A phenylalanine on a long target helix lay at the heart of this site, with several binder side chains gathered around it. The target was a probable type I restriction enzyme S protein from bacteria.

The target sequence: MSNIPKLRFKEFSGEWEEKKISQIFEITRGNVLAVPMMSQEKKDDFQYPVYSSQTKNNGLTGYYNEYLFEDCITWTTDGANAGDANLRRGKFYCTNVCGVLKSDKGYANQCIAEILNTITKKYVSYVGNPKLMNNTMGGIKITIPSSIDEQTKIASFLSAVDTKIDLVTKQLDVSKNFKKGLLQQMFV

The starting minibinder, 65 residues long: MKEEMEELINKIKAGEPDKRYVLRKIVQKLLKKFFKGGDEDMTGEEFIKIMYDFLDELKERVKDL

Folding the sequences together gives this model.
Amino acid sequence: MSNIPKLRFKEFSGEWEEKKISQIFEITRGNVLAVPMMSQEKKDDFQYPVYSSQTKNNGLTGYYNEYLFEDCITWTTDGANAGDANLRRGKFYCTNVCGVLKSDKGYANQCIAEILNTITKKYVSYVGNPKLMNNTMGGIKITIPSSIDEQTKIASFLSAVDTKIDLVTKQLDVSKNFKKGLLQQMFV
Amino acid sequence: MKEEMEELINKIKAGEPDKRYVLRKIVQKLLKKFFKGGDEDMTGEEFIKIMYDFLDELKERVKDL
């Protein structure tokens, strides 16, 4: 089953196409970076986010004064939540356990990132520490819109969804803090 | 959609520490459900409304948690 999504905007037609990840991306990794070399706050020269193989804080581990990549998809290579793909907009650094999908042809977009997320768990190895290594990622086949215009429209929608997810998450944190503060005042 | 909403609310009530990841996974599950194997004709515009309504309902329900 490689060609037709059910979900489609009405101005688009025709089959989606199957692509191997290694055919549309350069597959690489970040560099070793020790935690003491990072700042835990965005300050001074430490302006570039550093990502690693985690989902906590959307992968954010700290800030650094250098960057390695710009506008790439990263994925978590190791851990309980291996296989989580994220579009990283702007300049960023990442550690050597953070996988990177790089394209100069526009394939690093939210549409492709979320299509990846529908399938990557199937390829995670659960022998020992869960892993999704570069060679395995490169062999994954995904079915994507043939048209960049369709990818762009889907990406815009998915970016809006991501924004709503962040707002809900932030509201959960605010509500929890407010309730905790109120209860503390009530016990005086 | 009702089942996914309740699954999410229950995980939040249970004190899941990575709430953003859990929410993203449920949204990804909904995306997969509609992208593959379904029989219904659904436009992208209809799906957008369903997804936004789901997230807006979630936003309201989390106010009480």

The binder's second and third helices rested along the target helix from that phenylalanine, F157, to L172, while its R20 and R24 reached for nearby acidic residues. All structures and binding outcomes here were predicted by computer from a modelled interface, and none was measured.

## Design 1: L23R/G44R

Arginine replaced binder L23, which lay against target I165 and V168, and G44, whose backbone hydrogen-bonded to that of target R8. The design scored far below the baseline, at this point the starting sequence. No reliable complex emerged, but either site may have been too confined for a long, charged side chain.

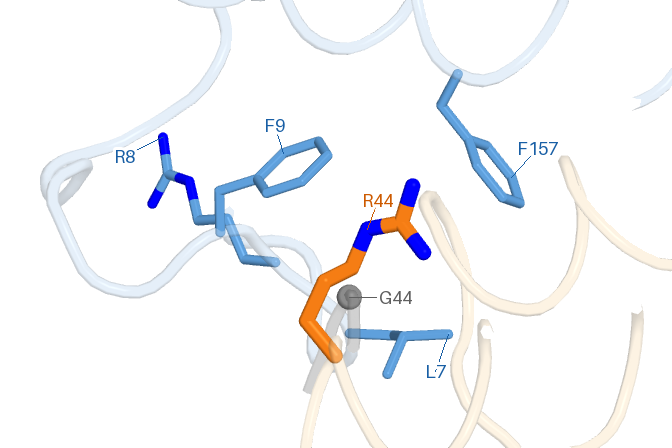
G44R beside target L7, R8, F9 and F157, with the old side chain gray, the new one orange and target residues blue. Dashes in these pictures mark polar contacts in a single prediction; a bond that most other predictions lack is treated as absent in the text.

## Design 2: D18T/G44D

Binder D18, hydrogen-bonded to target T55, became threonine, and G44, facing target R8, became aspartate. The pair was computed to be strongly unfavorable, and the binder could not be placed with confidence. A side chain at 44 might crowd the backbone contact, though D18T could also have contributed.

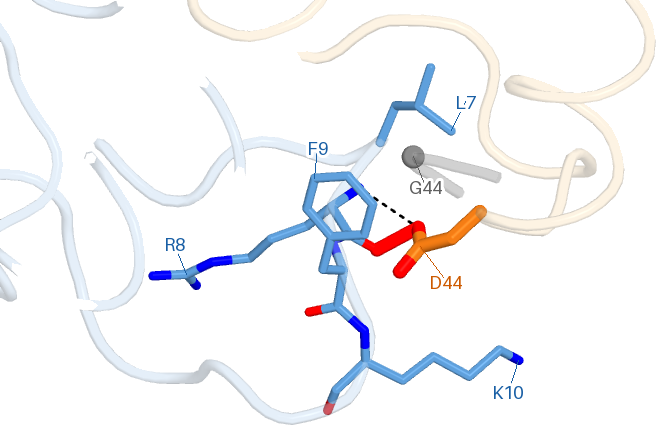
G44D beside target L7, R8, F9 and K10.

## Design 3: F34N/E45Q

Amides replaced binder F34, which grazed target L7, and E45, which leaned on target F9 near the like-charged E11. The modelled interface deteriorated. Q45 kept the F9 contact without the repulsion, while N34 only brushed target K6 and L7, and binder Y52 left target F157. Losing the ring at 34 may have outweighed any electrostatic relief.

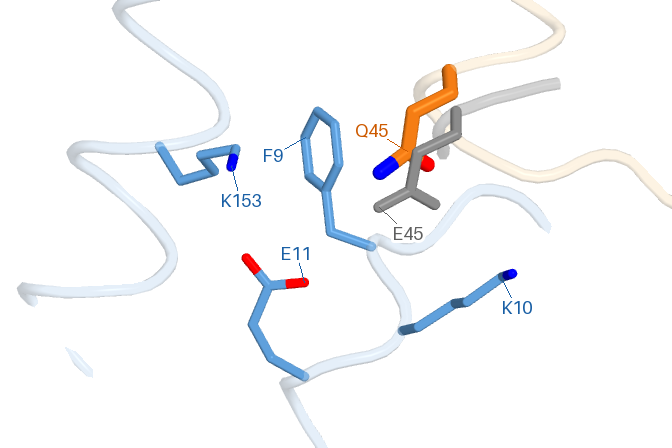
E45Q with target F9, K10, E11 and K153.

## Design 4: F34E/M42Q

Two hydrophobic binder residues turned polar: F34, lightly touching target L7, and M42, lightly touching target K6 and L7. This was predicted to impair binding. E34 settled against L7, whereas Q42 lost touch with it. The leucine plausibly preferred nonpolar neighbors.

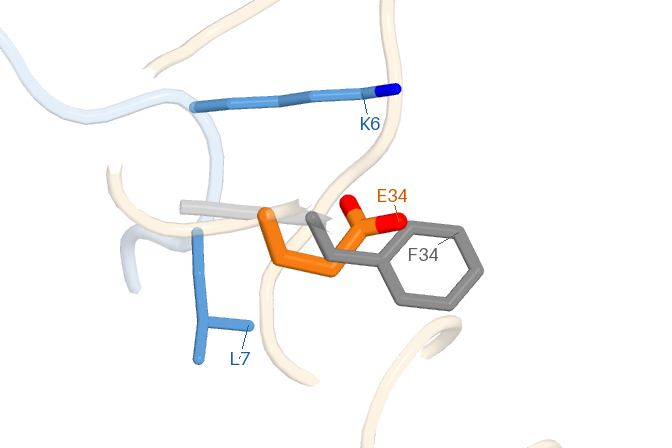
F34E next to target K6 and L7.

## Design 5: R24K/K32V

Binder R24 formed salt bridges with target D84 and E114, hydrogen-bonded to the A85 backbone and touched I165; binder K32 rested on target T118. With lysine and valine in their places, the score was essentially unchanged. K24 lost E114 and I165 but held D84 and A85 and bonded to target N86, while V32 still met T118. Keeping the positive charge at 24 may have sufficed.

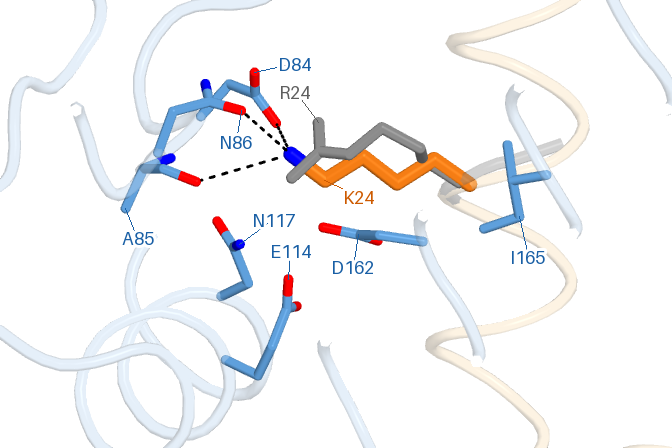
R24K among target D84, A85, N86, E114 and I165.

## Design 6: G38I/D39N

Both mutations fell in the loop between the binder's second and third helices, where G38 skimmed target K6 and D39 had no lasting partner. The design was far inferior by the score and gave no dependable structure. Branched isoleucine may have restricted a turn that glycine allowed.

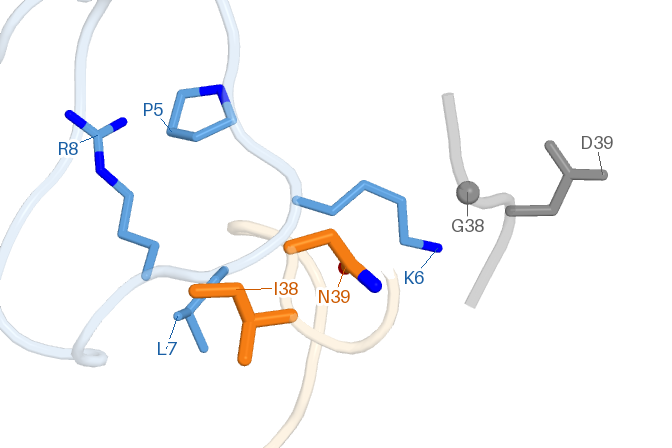
G38I/D39N laid onto the baseline's pose, near target P5, K6, L7 and R8.

## Design 7: E40S/E45Y

Binder E40, against target K6, became serine, and E45, on target F9 near E11, became tyrosine. The result scored level with the baseline. Y45 kept F9 and hydrogen-bonded to target E11 and K153, but S40 let go of K6, and binder Q28 lost its bond to target E114. Gains and losses perhaps cancelled.

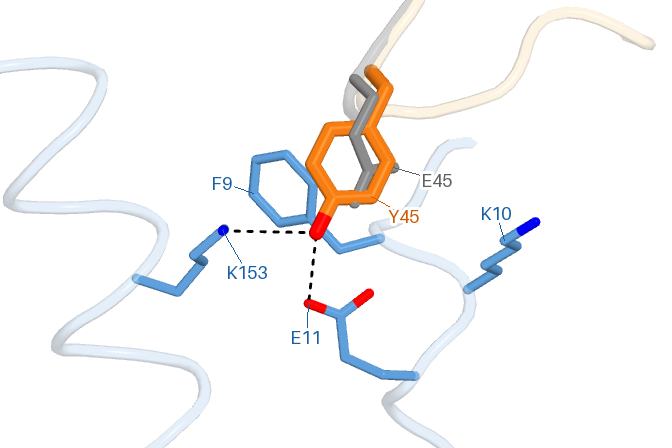
E45Y with target F9, K10, E11 and K153.

## Design 8: Y21Q/V62L

Binder Y21 lay across target T55, N81 and D84, hydrogen-bonding to N81, while V62 nestled among target V168, Q171 and L172. Glutamine and leucine at these positions were predicted to impair binding severely. The binder's placement became uncertain. Loss of the broad aromatic surface was a plausible cause, although the larger leucine could not be excluded.

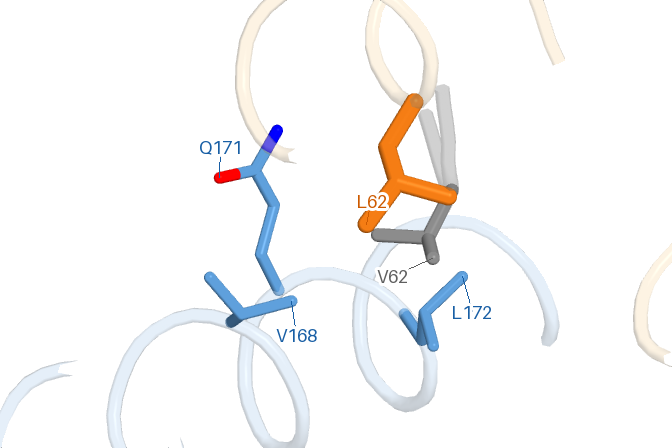
V62L against target V168, Q171 and L172.

## Design 9: G38Y/D56Y

Tyrosines replaced binder G38, at the fringe of target K6, and D56, the salt-bridge partner of target K164. The modelled interface deteriorated sharply, leaving no trustworthy arrangement to inspect. Removing the charge pair, adding bulk to the loop, or both could have been responsible.

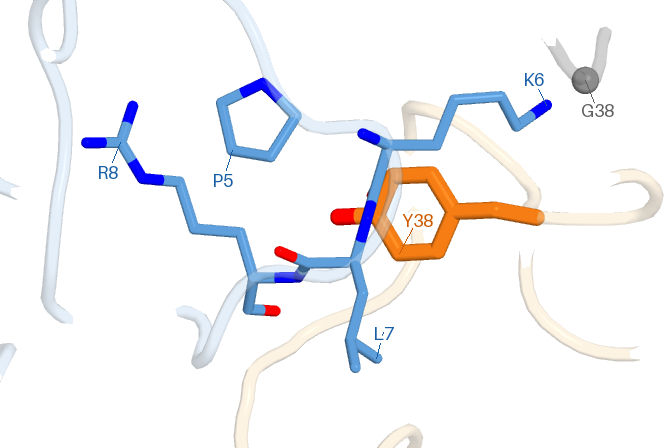
G38Y laid onto the baseline's pose, near target P5, K6, L7 and R8.

## Design 10: Y21E/K59S

Binder Y21, on target T55, N81 and D84, became glutamate. Serine replaced K59, which touched target V168 and made a backbone hydrogen bond with Q171. The design scored far below the baseline, with no convincing docked position. As in design 8, the ring at 21 was gone, and here an acid might also have repelled D84.

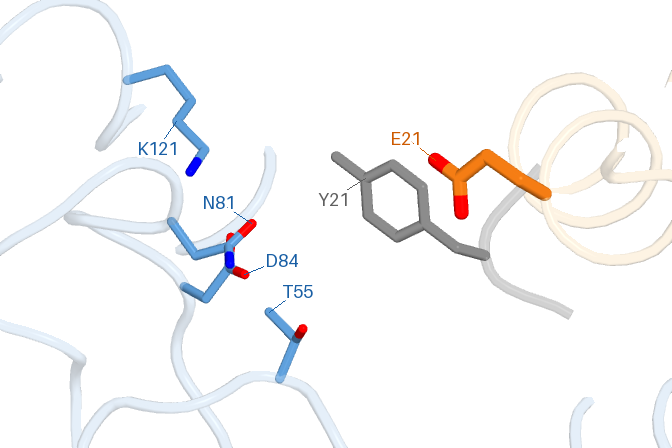
Y21E with target T55, N81, D84 and K121.

## Design 11: K33I/I48E

Binder K33, without a steady target contact, became isoleucine, and I48, against target F9 and F157, became glutamate. The modelled interface improved greatly, and this design became the baseline.

I33 only grazed target L7, and E48 lay against the same rings as before, so the direct contacts explained little. Elsewhere, binder D39 paired with target K6, T43 met target K10, and E45 no longer sat close to target E11. The binder may have settled better against this target loop, but neither mutation could be credited alone.

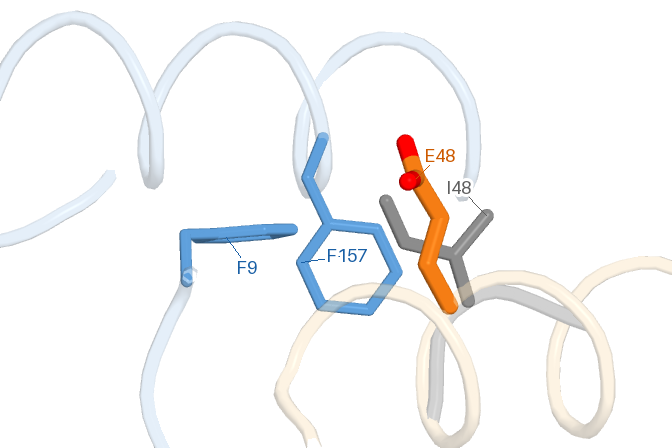
I48E against target F9 and F157.

## Design 12: R24K/F34A

In the new baseline, binder R24 engaged target D84, E114, A85 and N86, and F34 sat among target L7, F9 and I154. Changing them to lysine and alanine was computed to be highly unfavorable. K24 bridged target E114 and D162, A34 scarcely reached L7, and neighboring F35 lost target E114 and I115. Since design 5 had tolerated R24K, an emptied hydrophobic pocket at 34 seemed the likelier cause.

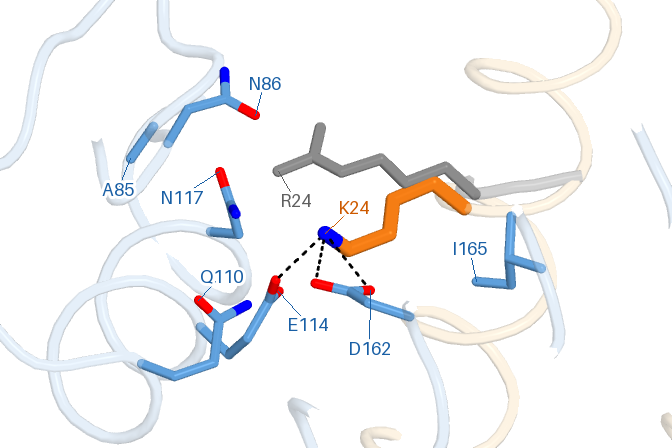
R24K among target A85, N86, E114 and D162.

## Design 13: L8F/G38D

L8, on the binder's first helix, had no consistent target contact and became phenylalanine; G38, just touching target K6, became aspartate. The design was superior by the score, and both mutations joined the baseline.

F8 reached target V168 and L172, plausibly extending the hydrophobic interface. D38 still only brushed K6, but binder G37 now made backbone hydrogen bonds with target K6 and L7, while D39 lost its salt bridge. Either the added ring or the adjusted loop could have supplied the gain.

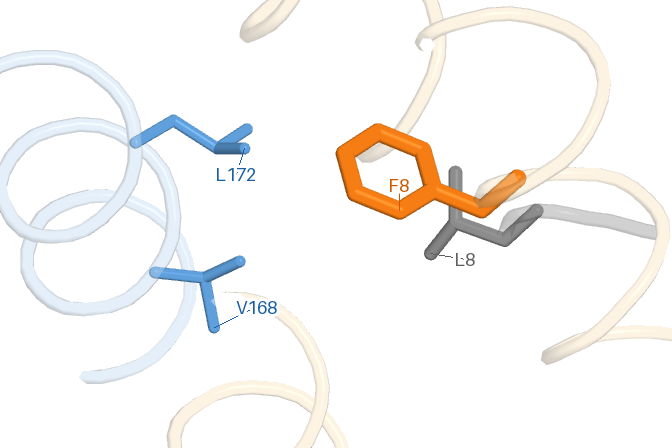
L8F beside target V168 and L172.

## Design 14: I33R/F47Y

Binder I33, at the edge of target L7, became arginine, and F47, on target F157, gained a hydroxyl. Predicted binding stayed about the same. R33 remained peripheral, and Y47 kept F157 while adding L7. Retaining the ring probably preserved the fit, and position 33 did not appear to need a hydrophobic residue.

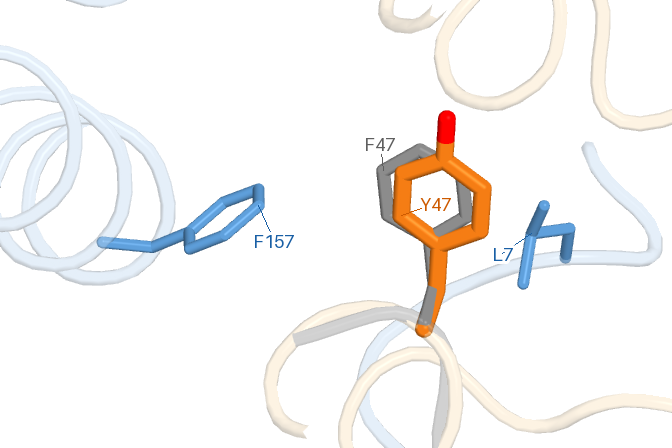
F47Y with target L7 and F157.

## Design 15: K19E/E48Q

The charge was reversed at binder K19, which lay along target L172, and removed at E48, on target F9 and F157. The combination was computed to be neutral. Both residues kept those contacts. E19 gained a salt bridge to target K176 but sat near the acidic D173, so attraction and repulsion may have balanced.

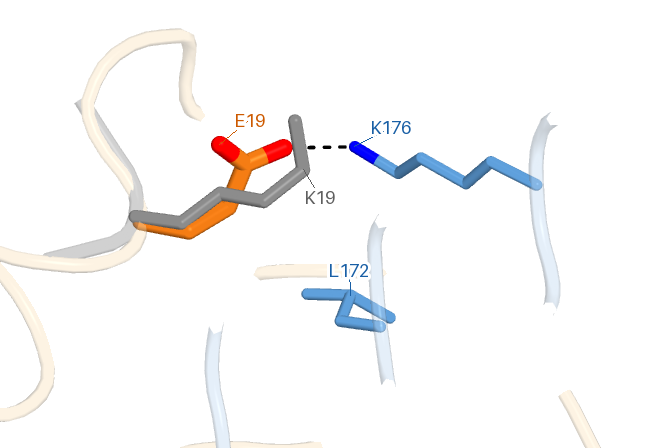
K19E near target L172 and K176.

## Design 16: R24K/E48Q

Lysine again replaced binder R24, the partner of target D84, E114, A85 and N86, and glutamine replaced E48, beside target F9 and F157. The score hardly moved. Q48 stayed on both rings, and K24 bridged target E114 and D162, just as in design 12. That strengthened the case against F34A in the earlier drop.

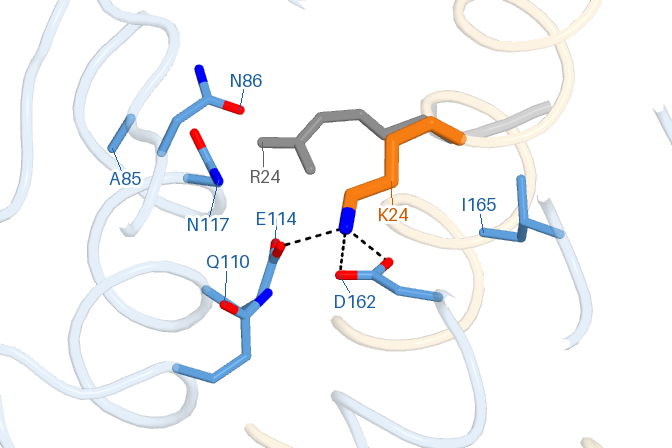
R24K with target A85, N86, E114 and D162.

## Design 17: G44L/L65Y

Leucine replaced binder G44, backbone-bonded to target R8, and tyrosine replaced the terminal L65, which had a backbone hydrogen bond with target K179. The design scored below the baseline. L44 touched target L7, R8 and F9, and Y65 skimmed the target helix, but those hydrogen bonds disappeared, as did the one from binder G37 to target L7. In keeping with designs 1 and 2, a side chain at 44 may have held the backbones apart.

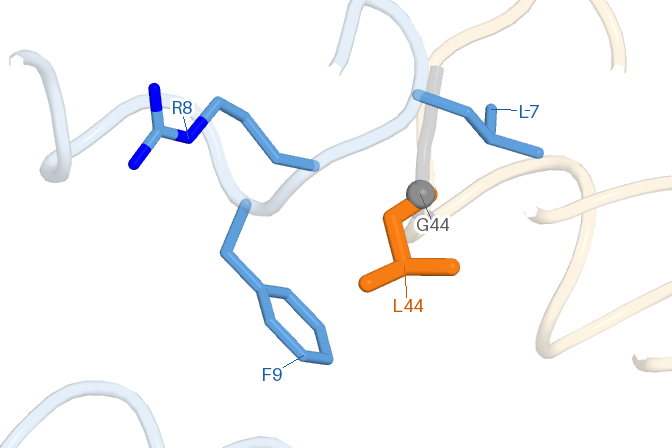
G44L against target L7, R8 and F9.

## Design 18: L31N/E48K

Binder L31, against target F157 and L158, became asparagine, and E48, on target F9 and F157, became lysine. The modelled interface was about as good as before. N31 made only glancing contacts, and K48 stayed on both rings, near the like-charged target K153, which now paired with binder E45. Glutamate, glutamine and lysine probably all offered the rings a similar hydrocarbon stem. The contacts did not explain why losing L31 cost so little.

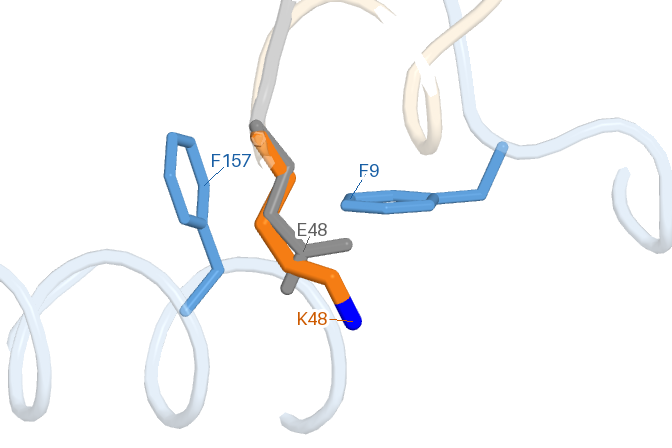
E48K against target F9 and F157.

## What the predictions favored

The best overall was design 13, which carried L8F/K33I/G38D/I48E and scored far above the start, with a confidently modelled interface.

Its sequence: MKEEMEEFINKIKAGEPDKRYVLRKIVQKLLKIFFKGDDEDMTGEEFEKIMYDFLDELKERVKDL

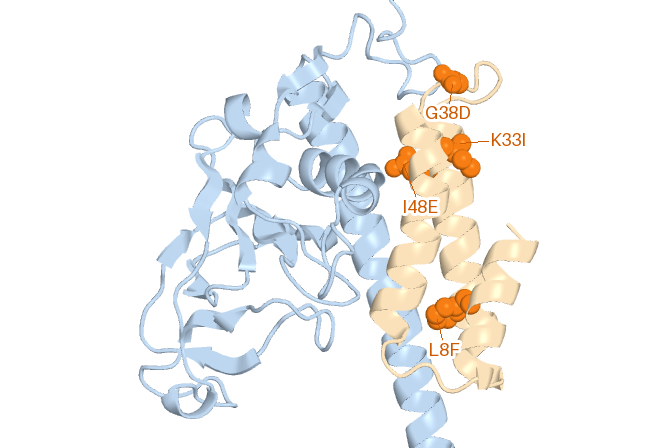
The whole final complex, with the target pale blue, the binder pale orange and side chains that differ from the start as orange spheres.

The predictions favored a broad nonpolar face along the target helix: binder F47, M51 and Y52 around target F157, then L23, V27 and L55 at target I165, and F8 and V62 over target V168 and L172. Binder F34 and F35 covered the patch around target I154. The polar side favored a ring at binder position 21 and a positive charge at 24, either arginine or lysine. The best design also kept salt bridges from binder R20 to target D166 and from binder D56 to target K164. Binder position 48 accepted long polar side chains of any charge, and 33 took isoleucine or arginine.

Because mutations came in pairs, the cautions remained inferences. The predictions argued against stripping the rings from binder positions 21 and 34, putting a bulky hydrophobic residue at 38, where glycine and aspartate both fitted, or replacing G44. Against the target's K6 to R8 loop, they favored glycines at binder positions 37 and 44, where backbone could meet backbone.